Antibody mutations against a Hyphomicrobiales transmembrane protein

This site mixes greasy and charged chemistry. Hydrophobic side chains on the target's strands lie close to several arginines, so a binder has to cover nonpolar surface without burying a positive charge that has no partner. The target is a transmembrane protein from Hyphomicrobiales, possibly just one domain of it, and the binder is an antibody Fv. No design here has been made or assayed, and all structures and binding effects are computed.

Target sequence: MWRGSANIGLMCIGLLYLTAEVQGQAMTPMRGEITSYADEFAVRVAPHNPYRHRIEVAIRVYDEKFRPIRARVSDSRIGLAGGATRRVLVIVPFEGTRNRRVRICAESIPYPKATTRIRAQICGRFMARRVQ

Starting binder: VH: QVQLVQSGAEVKKPGASVKVSCKVSGYTSTVRIIHWVRQAPGKGLEWMGGFLPKFSFPIYAQKFQGRVTMTEDTSTDTAYMELSSLRSEDTAVYYCATEDFSSDDGGRIDPWGRGTLVTVSS VL: QSALTQPPSASGSPGQSVTISCTGTSSDIGGSDVVSWYQQHPGKAPKLMIYEVSKRPSGVPDRFSGSKSGNTASLTVSGLQAEDEADYYCSSEDGFPVSYVFGTGTKVTVL

Binder residues are marked HC (heavy chain) or LC (light chain), and unmarked residues belong to the target. Numbering runs sequentially along each chain and follows no antibody scheme.

In the starting model, CDR-H2 lies over Ala42, Leu89 and Ile91, CDR-H3 reaches Arg87, and CDR-L3 meets Arg44. This design is the first running best, and each mutant is built on and compared with the running best of the moment.

Mutant 1. LC E93W replaces a CDR-L3 glutamate that packs against Arg44 and forms a salt bridge with it. Predicted affinity is lower, and the starting design stays. The model cannot place this mutant reliably. Tryptophan is bulky and neutral, so the likely costs are crowding and the loss of a counter-charge for the arginine.

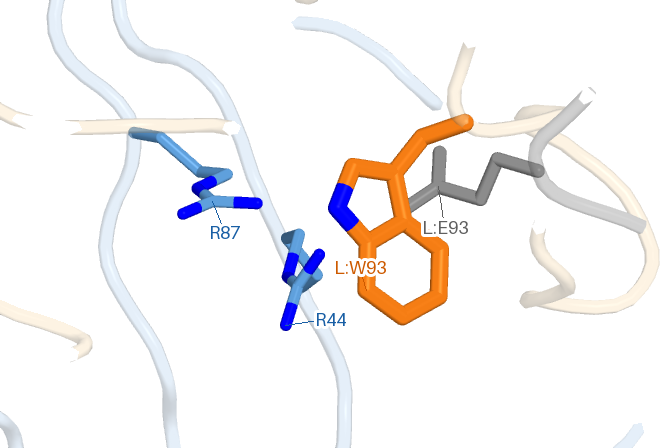
LC E93W near Arg44 and Arg87, with the old side chain in gray, the new one in orange and target residues in blue. Each close-up shows one of several predicted models, with close polar atoms joined by dashes; some don't hold up in repeat predictions, and the text doesn't count them.

Mutant 2. LC E93W returns with HC F55D and LC V98H. HC Phe55 packs on Arg72, Val73, Ser74, Leu89 and Ile91 and makes a backbone hydrogen bond to Arg72, while LC Glu93 and LC Val98 both touch Arg44. The combination has lower predicted affinity and no dependable pose. Aspartate seems a poor cover for leucine and isoleucine, but LC E93W is harmful alone, so the other mutations cannot be judged.

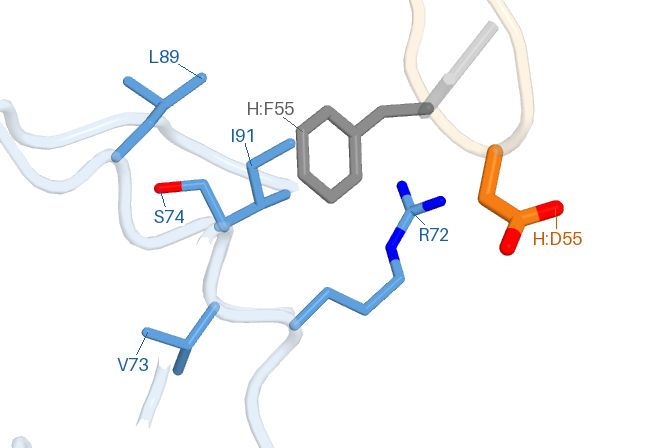
HC F55D, overlaid on the earlier design's pose, with Arg72, Val73, Ser74, Leu89 and Ile91.

Mutant 3. HC F55Q and LC E93Q put amides in place of the ring over Leu89 and Ile91 and the acid paired with Arg44. HC S102W enlarges a serine that grazes Arg86. Again predicted affinity is lower, and the binding geometry is uncertain. Glutamine keeps glutamate's shape without its charge and is far more polar than phenylalanine. Either substitution could be responsible, as could the added tryptophan.

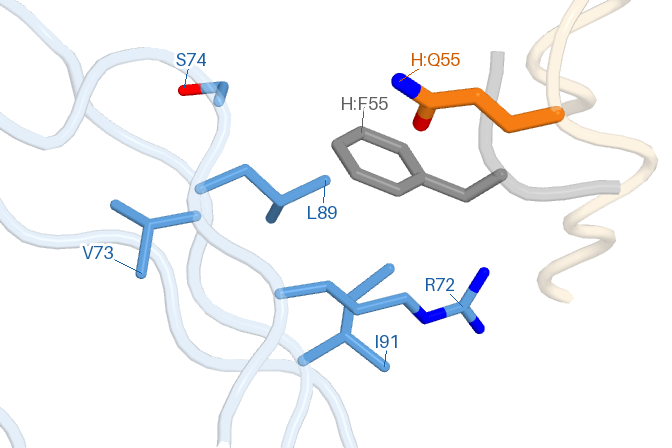
HC F55Q, superimposed on the earlier pose, beside Arg72, Val73, Ser74, Leu89 and Ile91.

Mutant 4. HC S102G removes the CDR-H3 serine side chain that brushes Arg86. Predicted affinity is higher, and this becomes the running best. The glycine makes no lasting contact, but nearby HC Asp104 gains a salt bridge with Arg86. Glycine allows backbone angles that other residues disfavor, which may let the loop turn the aspartate toward the arginine.

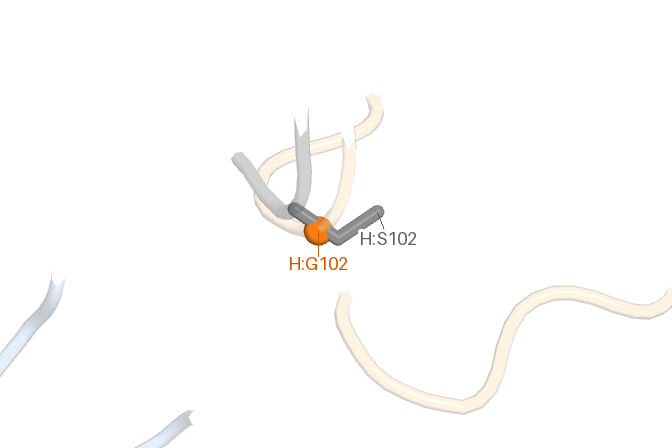
HC S102G, with no target residue close enough to be drawn.

Mutant 5. HC F55Y adds a hydroxyl to the ring on Leu89 and Ile91. It comes with HC G106L and LC Y100K, at positions that lightly touch Arg87 and Arg44, respectively. The result is much lower predicted affinity, with no trustworthy pose. Lysine could repel Arg44, and leucine could crowd CDR-H3, but this mutant does not separate the effects.

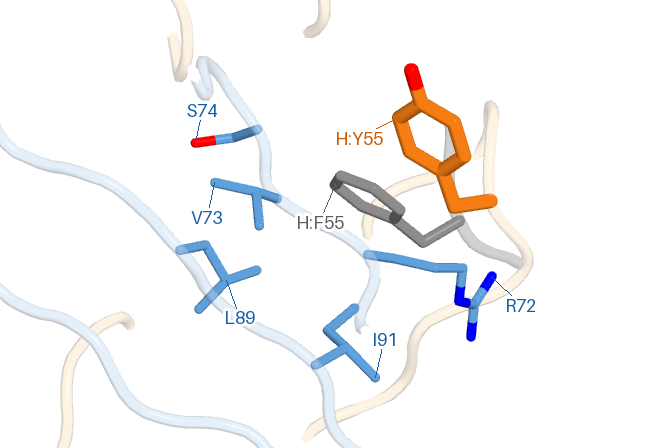
HC F55Y, placed on the earlier design's pose, among Arg72, Val73, Ser74, Leu89 and Ile91.

Mutant 6. HC F57A cuts back a CDR-H2 phenylalanine that packs on Glu40, Phe41, Ala42 and Ile91. This mutation alone makes predicted affinity far lower, and the model no longer settles on a complex. A methyl group cannot span the same strand surface, which suggests that the ring is a main anchor.

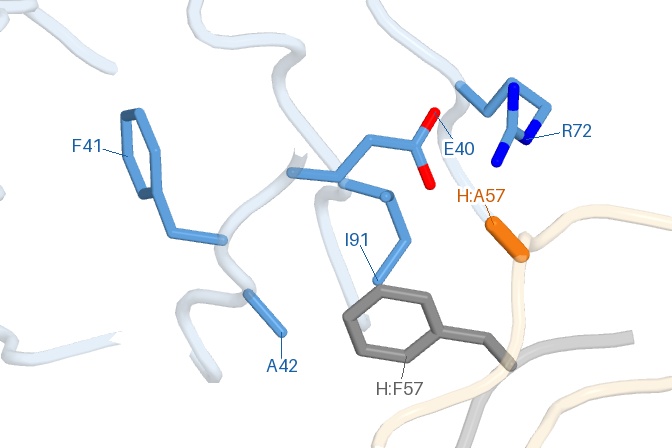
HC F57A with Glu40, Phe41, Ala42, Arg72 and Ile91.

Mutant 7. HC L52S, HC F55M and HC F57P all alter CDR-H2, where the leucine touches Leu89 and the two phenylalanines share Ile91. Predicted affinity is much lower, and no convincing pose emerges. Losing the HC Phe57 ring may be enough, given mutant 6. Serine also gives up hydrophobic surface, and proline may distort the loop.

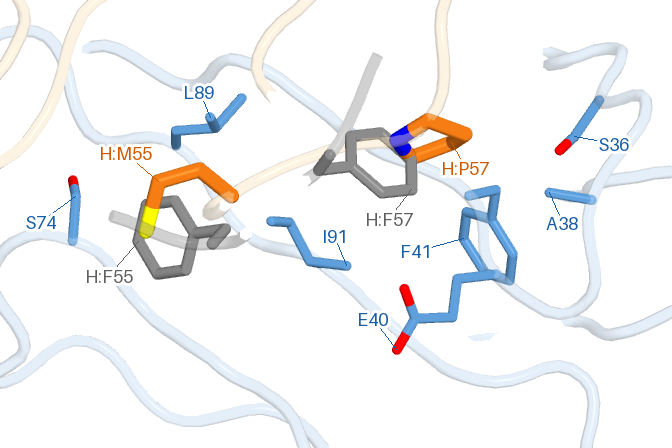
HC F55M and HC F57P near Glu40, Phe41, Ser74, Leu89 and Ile91.

Mutant 8. HC F55L, HC F101L and LC F96N each replace a phenylalanine. HC Phe55 sits on Arg72, Ser74, Leu89 and Ile91, and HC Phe101 on Arg44, Arg87, Val88 and Leu89. LC Phe96 covers Pro29 and Gly32 through Ile34 and has a backbone hydrogen bond with Arg44. Predicted affinity is about the same, so mutant 4 remains the running best. HC Leu55 keeps the hydrogen bond to Arg72 and much of the packing, HC Leu101 only skims Arg44 and Arg87, and LC Asn96 hydrogen bonds to the Thr35 backbone. HC Leu52 leaves Leu89, and HC Phe57 leaves Glu40 and Phe41. New packing by LC Pro97 on Ala42 and Leu89, and by HC Gln62 on Tyr37, may offset those losses.

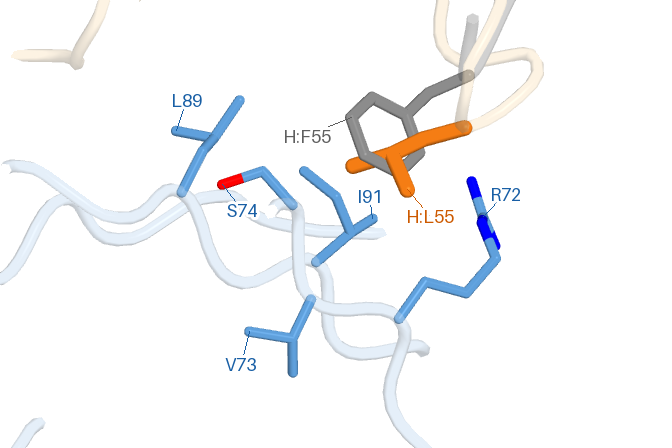
HC F55L with Arg72, Val73, Ser74, Leu89 and Ile91.

Mutant 9. HC F57L, HC F101G and LC F96I remove the rings lying on Glu40 through Ala42, on Arg87 through Leu89, and on Gly32 through Ile34, respectively. Here predicted affinity is far lower, and the placement is unreliable. Mutant 8 tolerates substitutions at the latter two positions, so suspicion falls on losing HC Phe57 or on leaving HC position 101 with no side chain.

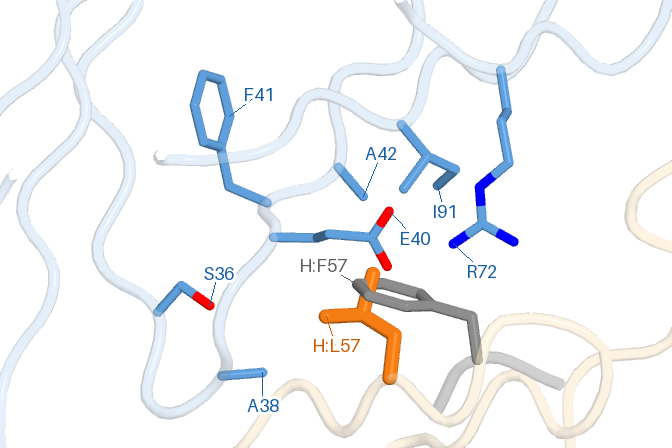
HC F57L near Glu40, Phe41, Ala42, Arg72 and Ile91.

Mutant 10. LC E93Y swaps the glutamate paired with Arg44 for tyrosine. Much lower predicted affinity follows, without a well-defined complex. Aromatic rings can stack on arginine, yet neither tyrosine nor tryptophan makes up for this glutamate. The position probably needs the charge, the slimmer shape, or both.

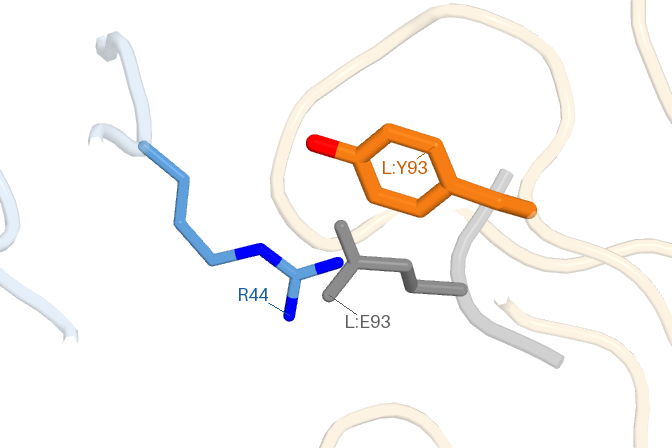
LC E93Y beside Arg44.

Mutant 11. HC G106L, now on its own, adds a side chain to the glycine that just reaches Arg87. Predicted affinity is far lower, and the model finds no secure fit. So faint a contact does not explain the loss, but leucine may lack room or disturb a loop shape that depends on glycine. This mutation could by itself account for mutant 5, leaving HC F55Y and LC Y100K unresolved.

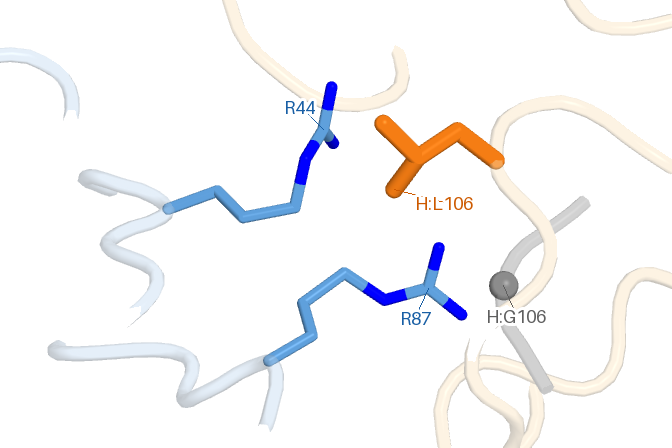
HC G106L with Arg44 and Arg87.

Mutant 12. HC F57Y adds a hydroxyl to the ring that covers Glu40, Phe41, Ala42 and Ile91. The mutant has lower predicted affinity and is set aside. Tyrosine still packs on Ala42 and Ile91 but loses Glu40 and Phe41, and the salt bridge from HC Asp104 to Arg86 disappears. The hydroxyl may shift the ring and, with it, the seating of the heavy chain.

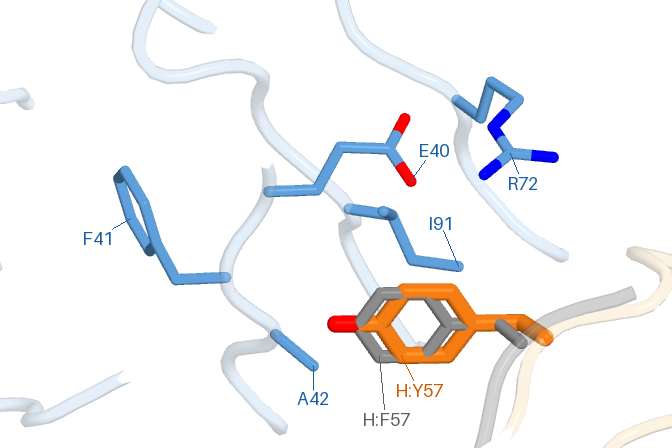
HC F57Y against Glu40, Phe41, Ala42, Arg72 and Ile91.

Mutant 13. LC V34F, LC F96M and LC Y100D change the light chain. LC Val34, in CDR-L1, grazes Arg44 and Arg87, LC Phe96 covers Pro29 and Gly32 through Ile34, and LC Tyr100 makes slight contact with Arg44. Together they give higher predicted affinity, and all three are carried forward. LC Phe34 packs on Ala46 and Arg87, while LC Met96 retains only Gly32. LC Asp100 forms a salt bridge with Arg44, and LC Ser99 gains a backbone hydrogen bond to it. Better charge pairing and the new ring plausibly outweigh the lost packing, though no mutation is isolated.

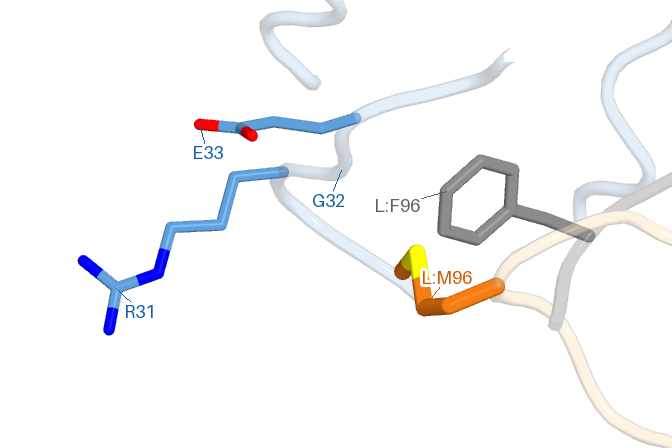
LC F96M near Arg31, Gly32 and Glu33, with the earlier binder overlaid on the mutant's pose.

Mutant 14. HC V31I and HC I59A alter residues in marginal contact with Ser74 and Ala42, respectively. HC F101V shrinks the ring now touching Arg44, Ser74, Arg87, Val88 and Leu89. Predicted affinity is lower, and mutant 13 stays. HC Val101 keeps only Arg87 and Leu89, HC Ala59 loses contact, and LC Met96 leaves Gly32. There are gains too: HC Ile31 packs on Ser74, HC Ile33 reaches Leu89, and HC Glu99 pairs with Arg44. Trimming two hydrophobic side chains may cost more than these return.

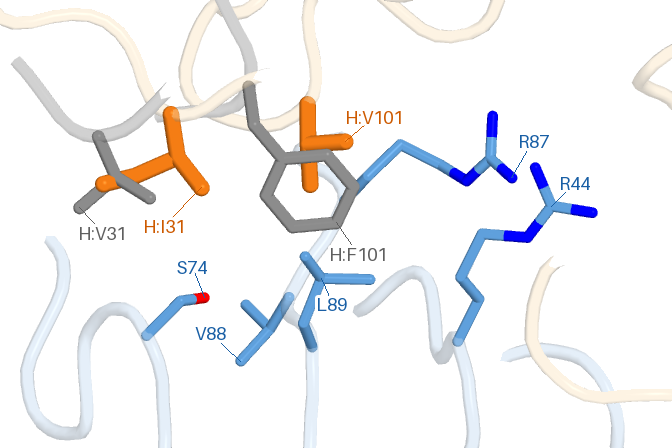
HC F101V and HC V31I with Arg44, Ser74, Arg87, Val88 and Leu89.

Mutant 15. HC F101I replaces that same broadly packed ring. In CDR-L3, LC G95Y adds a side chain where there is no steady contact, and LC V98N replaces a valine lying on Ala42, Val43 and Arg44. With higher predicted affinity, this mutant becomes the running best. LC Tyr95 packs on Pro29, Arg31 and Gly32 and makes a backbone-to-backbone hydrogen bond with Glu33. LC Asn98 hydrogen bonds to Arg44 and the Ala42 backbone. HC Ile33 gains Leu89, HC Ile59 gains Ala42, and LC Met96 gains Glu33. HC Ile101 touches only Arg87 and Leu89, as valine does in mutant 14, so the benefit may come mainly from the light chain.

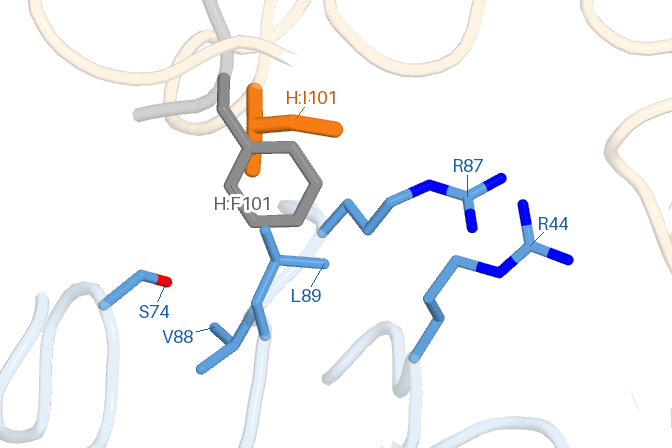
HC F101I among Arg44, Ser74, Arg87, Val88 and Leu89.

Mutant 16. HC I33L, HC F55L and HC F57K change residues that together cover Leu89 and Ile91, with HC Phe57 also spanning Glu40 through Ala42. Predicted affinity comes out far lower, and the pose is unresolved. Since HC Leu55 is tolerated in mutant 8, the likelier cause is lysine, which replaces the anchoring ring with a charge. HC I33L may contribute.

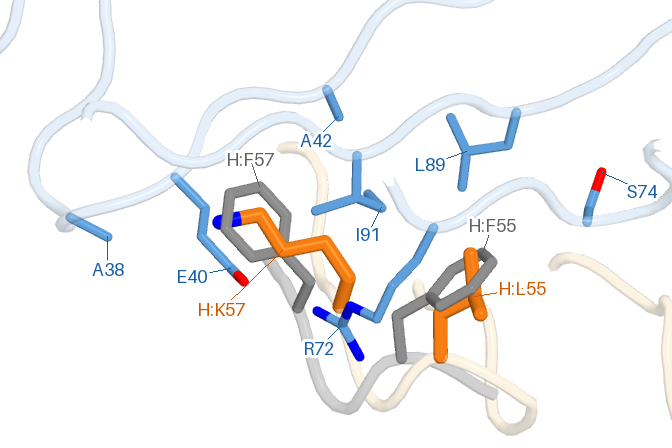
HC F55L and HC F57K near Glu40, Ala42, Arg72, Leu89 and Ile91.

Mutant 17. HC S103T changes a serine that brushes Thr85 and Arg86, LC P57A a CDR-L2 proline with no steady contact, and LC P97Y a proline that grazes Glu33. Predicted affinity is lower, and none is kept. HC Thr103 only skims Arg86, and neither new LC residue holds a contact. HC Ile33 and HC Ile101 lose Leu89, and LC Met96 loses Glu33. These losses are indirect, perhaps because LC Pro97 helps set the shape of CDR-L3.

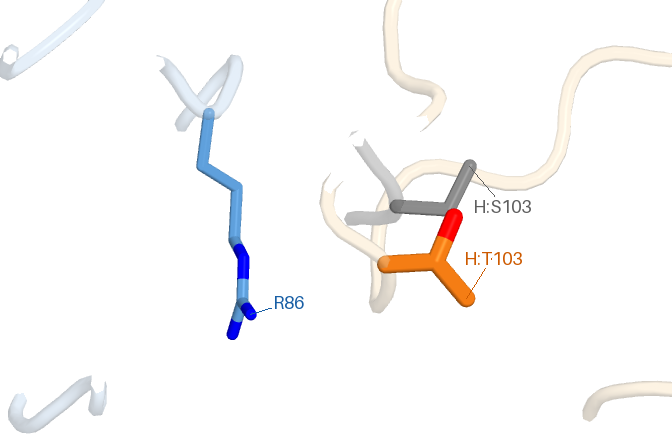
HC S103T beside Arg86.

The best design overall is mutant 15, carrying HC F101I and S102G with LC V34F, G95Y, F96M, V98N and Y100D. Its predicted affinity is far higher than that of the starting design, although the modelled interface is only moderately confident.

Final binder: VH: QVQLVQSGAEVKKPGASVKVSCKVSGYTSTVRIIHWVRQAPGKGLEWMGGFLPKFSFPIYAQKFQGRVTMTEDTSTDTAYMELSSLRSEDTAVYYCATEDIGSDDGGRIDPWGRGTLVTVSS VL: QSALTQPPSASGSPGQSVTISCTGTSSDIGGSDFVSWYQQHPGKAPKLMIYEVSKRPSGVPDRFSGSKSGNTASLTVSGLQAEDEADYYCSSEDYMPNSDVFGTGTKVTVL

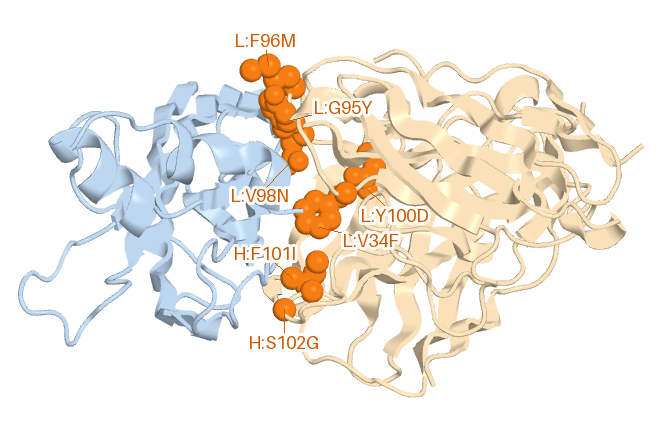
The whole final complex, with the target in pale blue, the binder in pale orange and side chains that differ from the start as orange spheres.

The predictions favor a hydrophobic cover for Ala42, Leu89 and Ile91. HC position 57 has the clearest preference, for phenylalanine, since both alanine and tyrosine lower predicted affinity on their own. HC Phe55, HC Leu52, HC Ile33, HC Ile59 and HC Ile101 complete the cover. Leucine appears tolerable at HC positions 55 and 101, on the evidence of one combined mutant.

At the arginines, the models favor acids and hydrogen-bonding groups. LC Glu93 pairs with Arg44 and Arg87, LC Asp100 with Arg44, HC Glu99 with Arg87, and HC Asp104 with Arg86, while LC Asn98 adds a neutral partner for Arg44. Aromatic rings appear to suit LC position 34, over Ala46 and Arg87, and LC position 95, over Pro29, Arg31 and Gly32, though these, like LC Asn98 and LC Asp100, arrive only in combinations. Glycine is favored at HC positions 102 and 106, probably for the sake of loop shape.

The predictions argue most directly against replacing HC Phe57, putting an aromatic in place of LC Glu93, or adding bulk at HC Gly106. With less certainty, they also discourage polar or charged side chains over Leu89 and Ile91 and the removal of LC Pro97.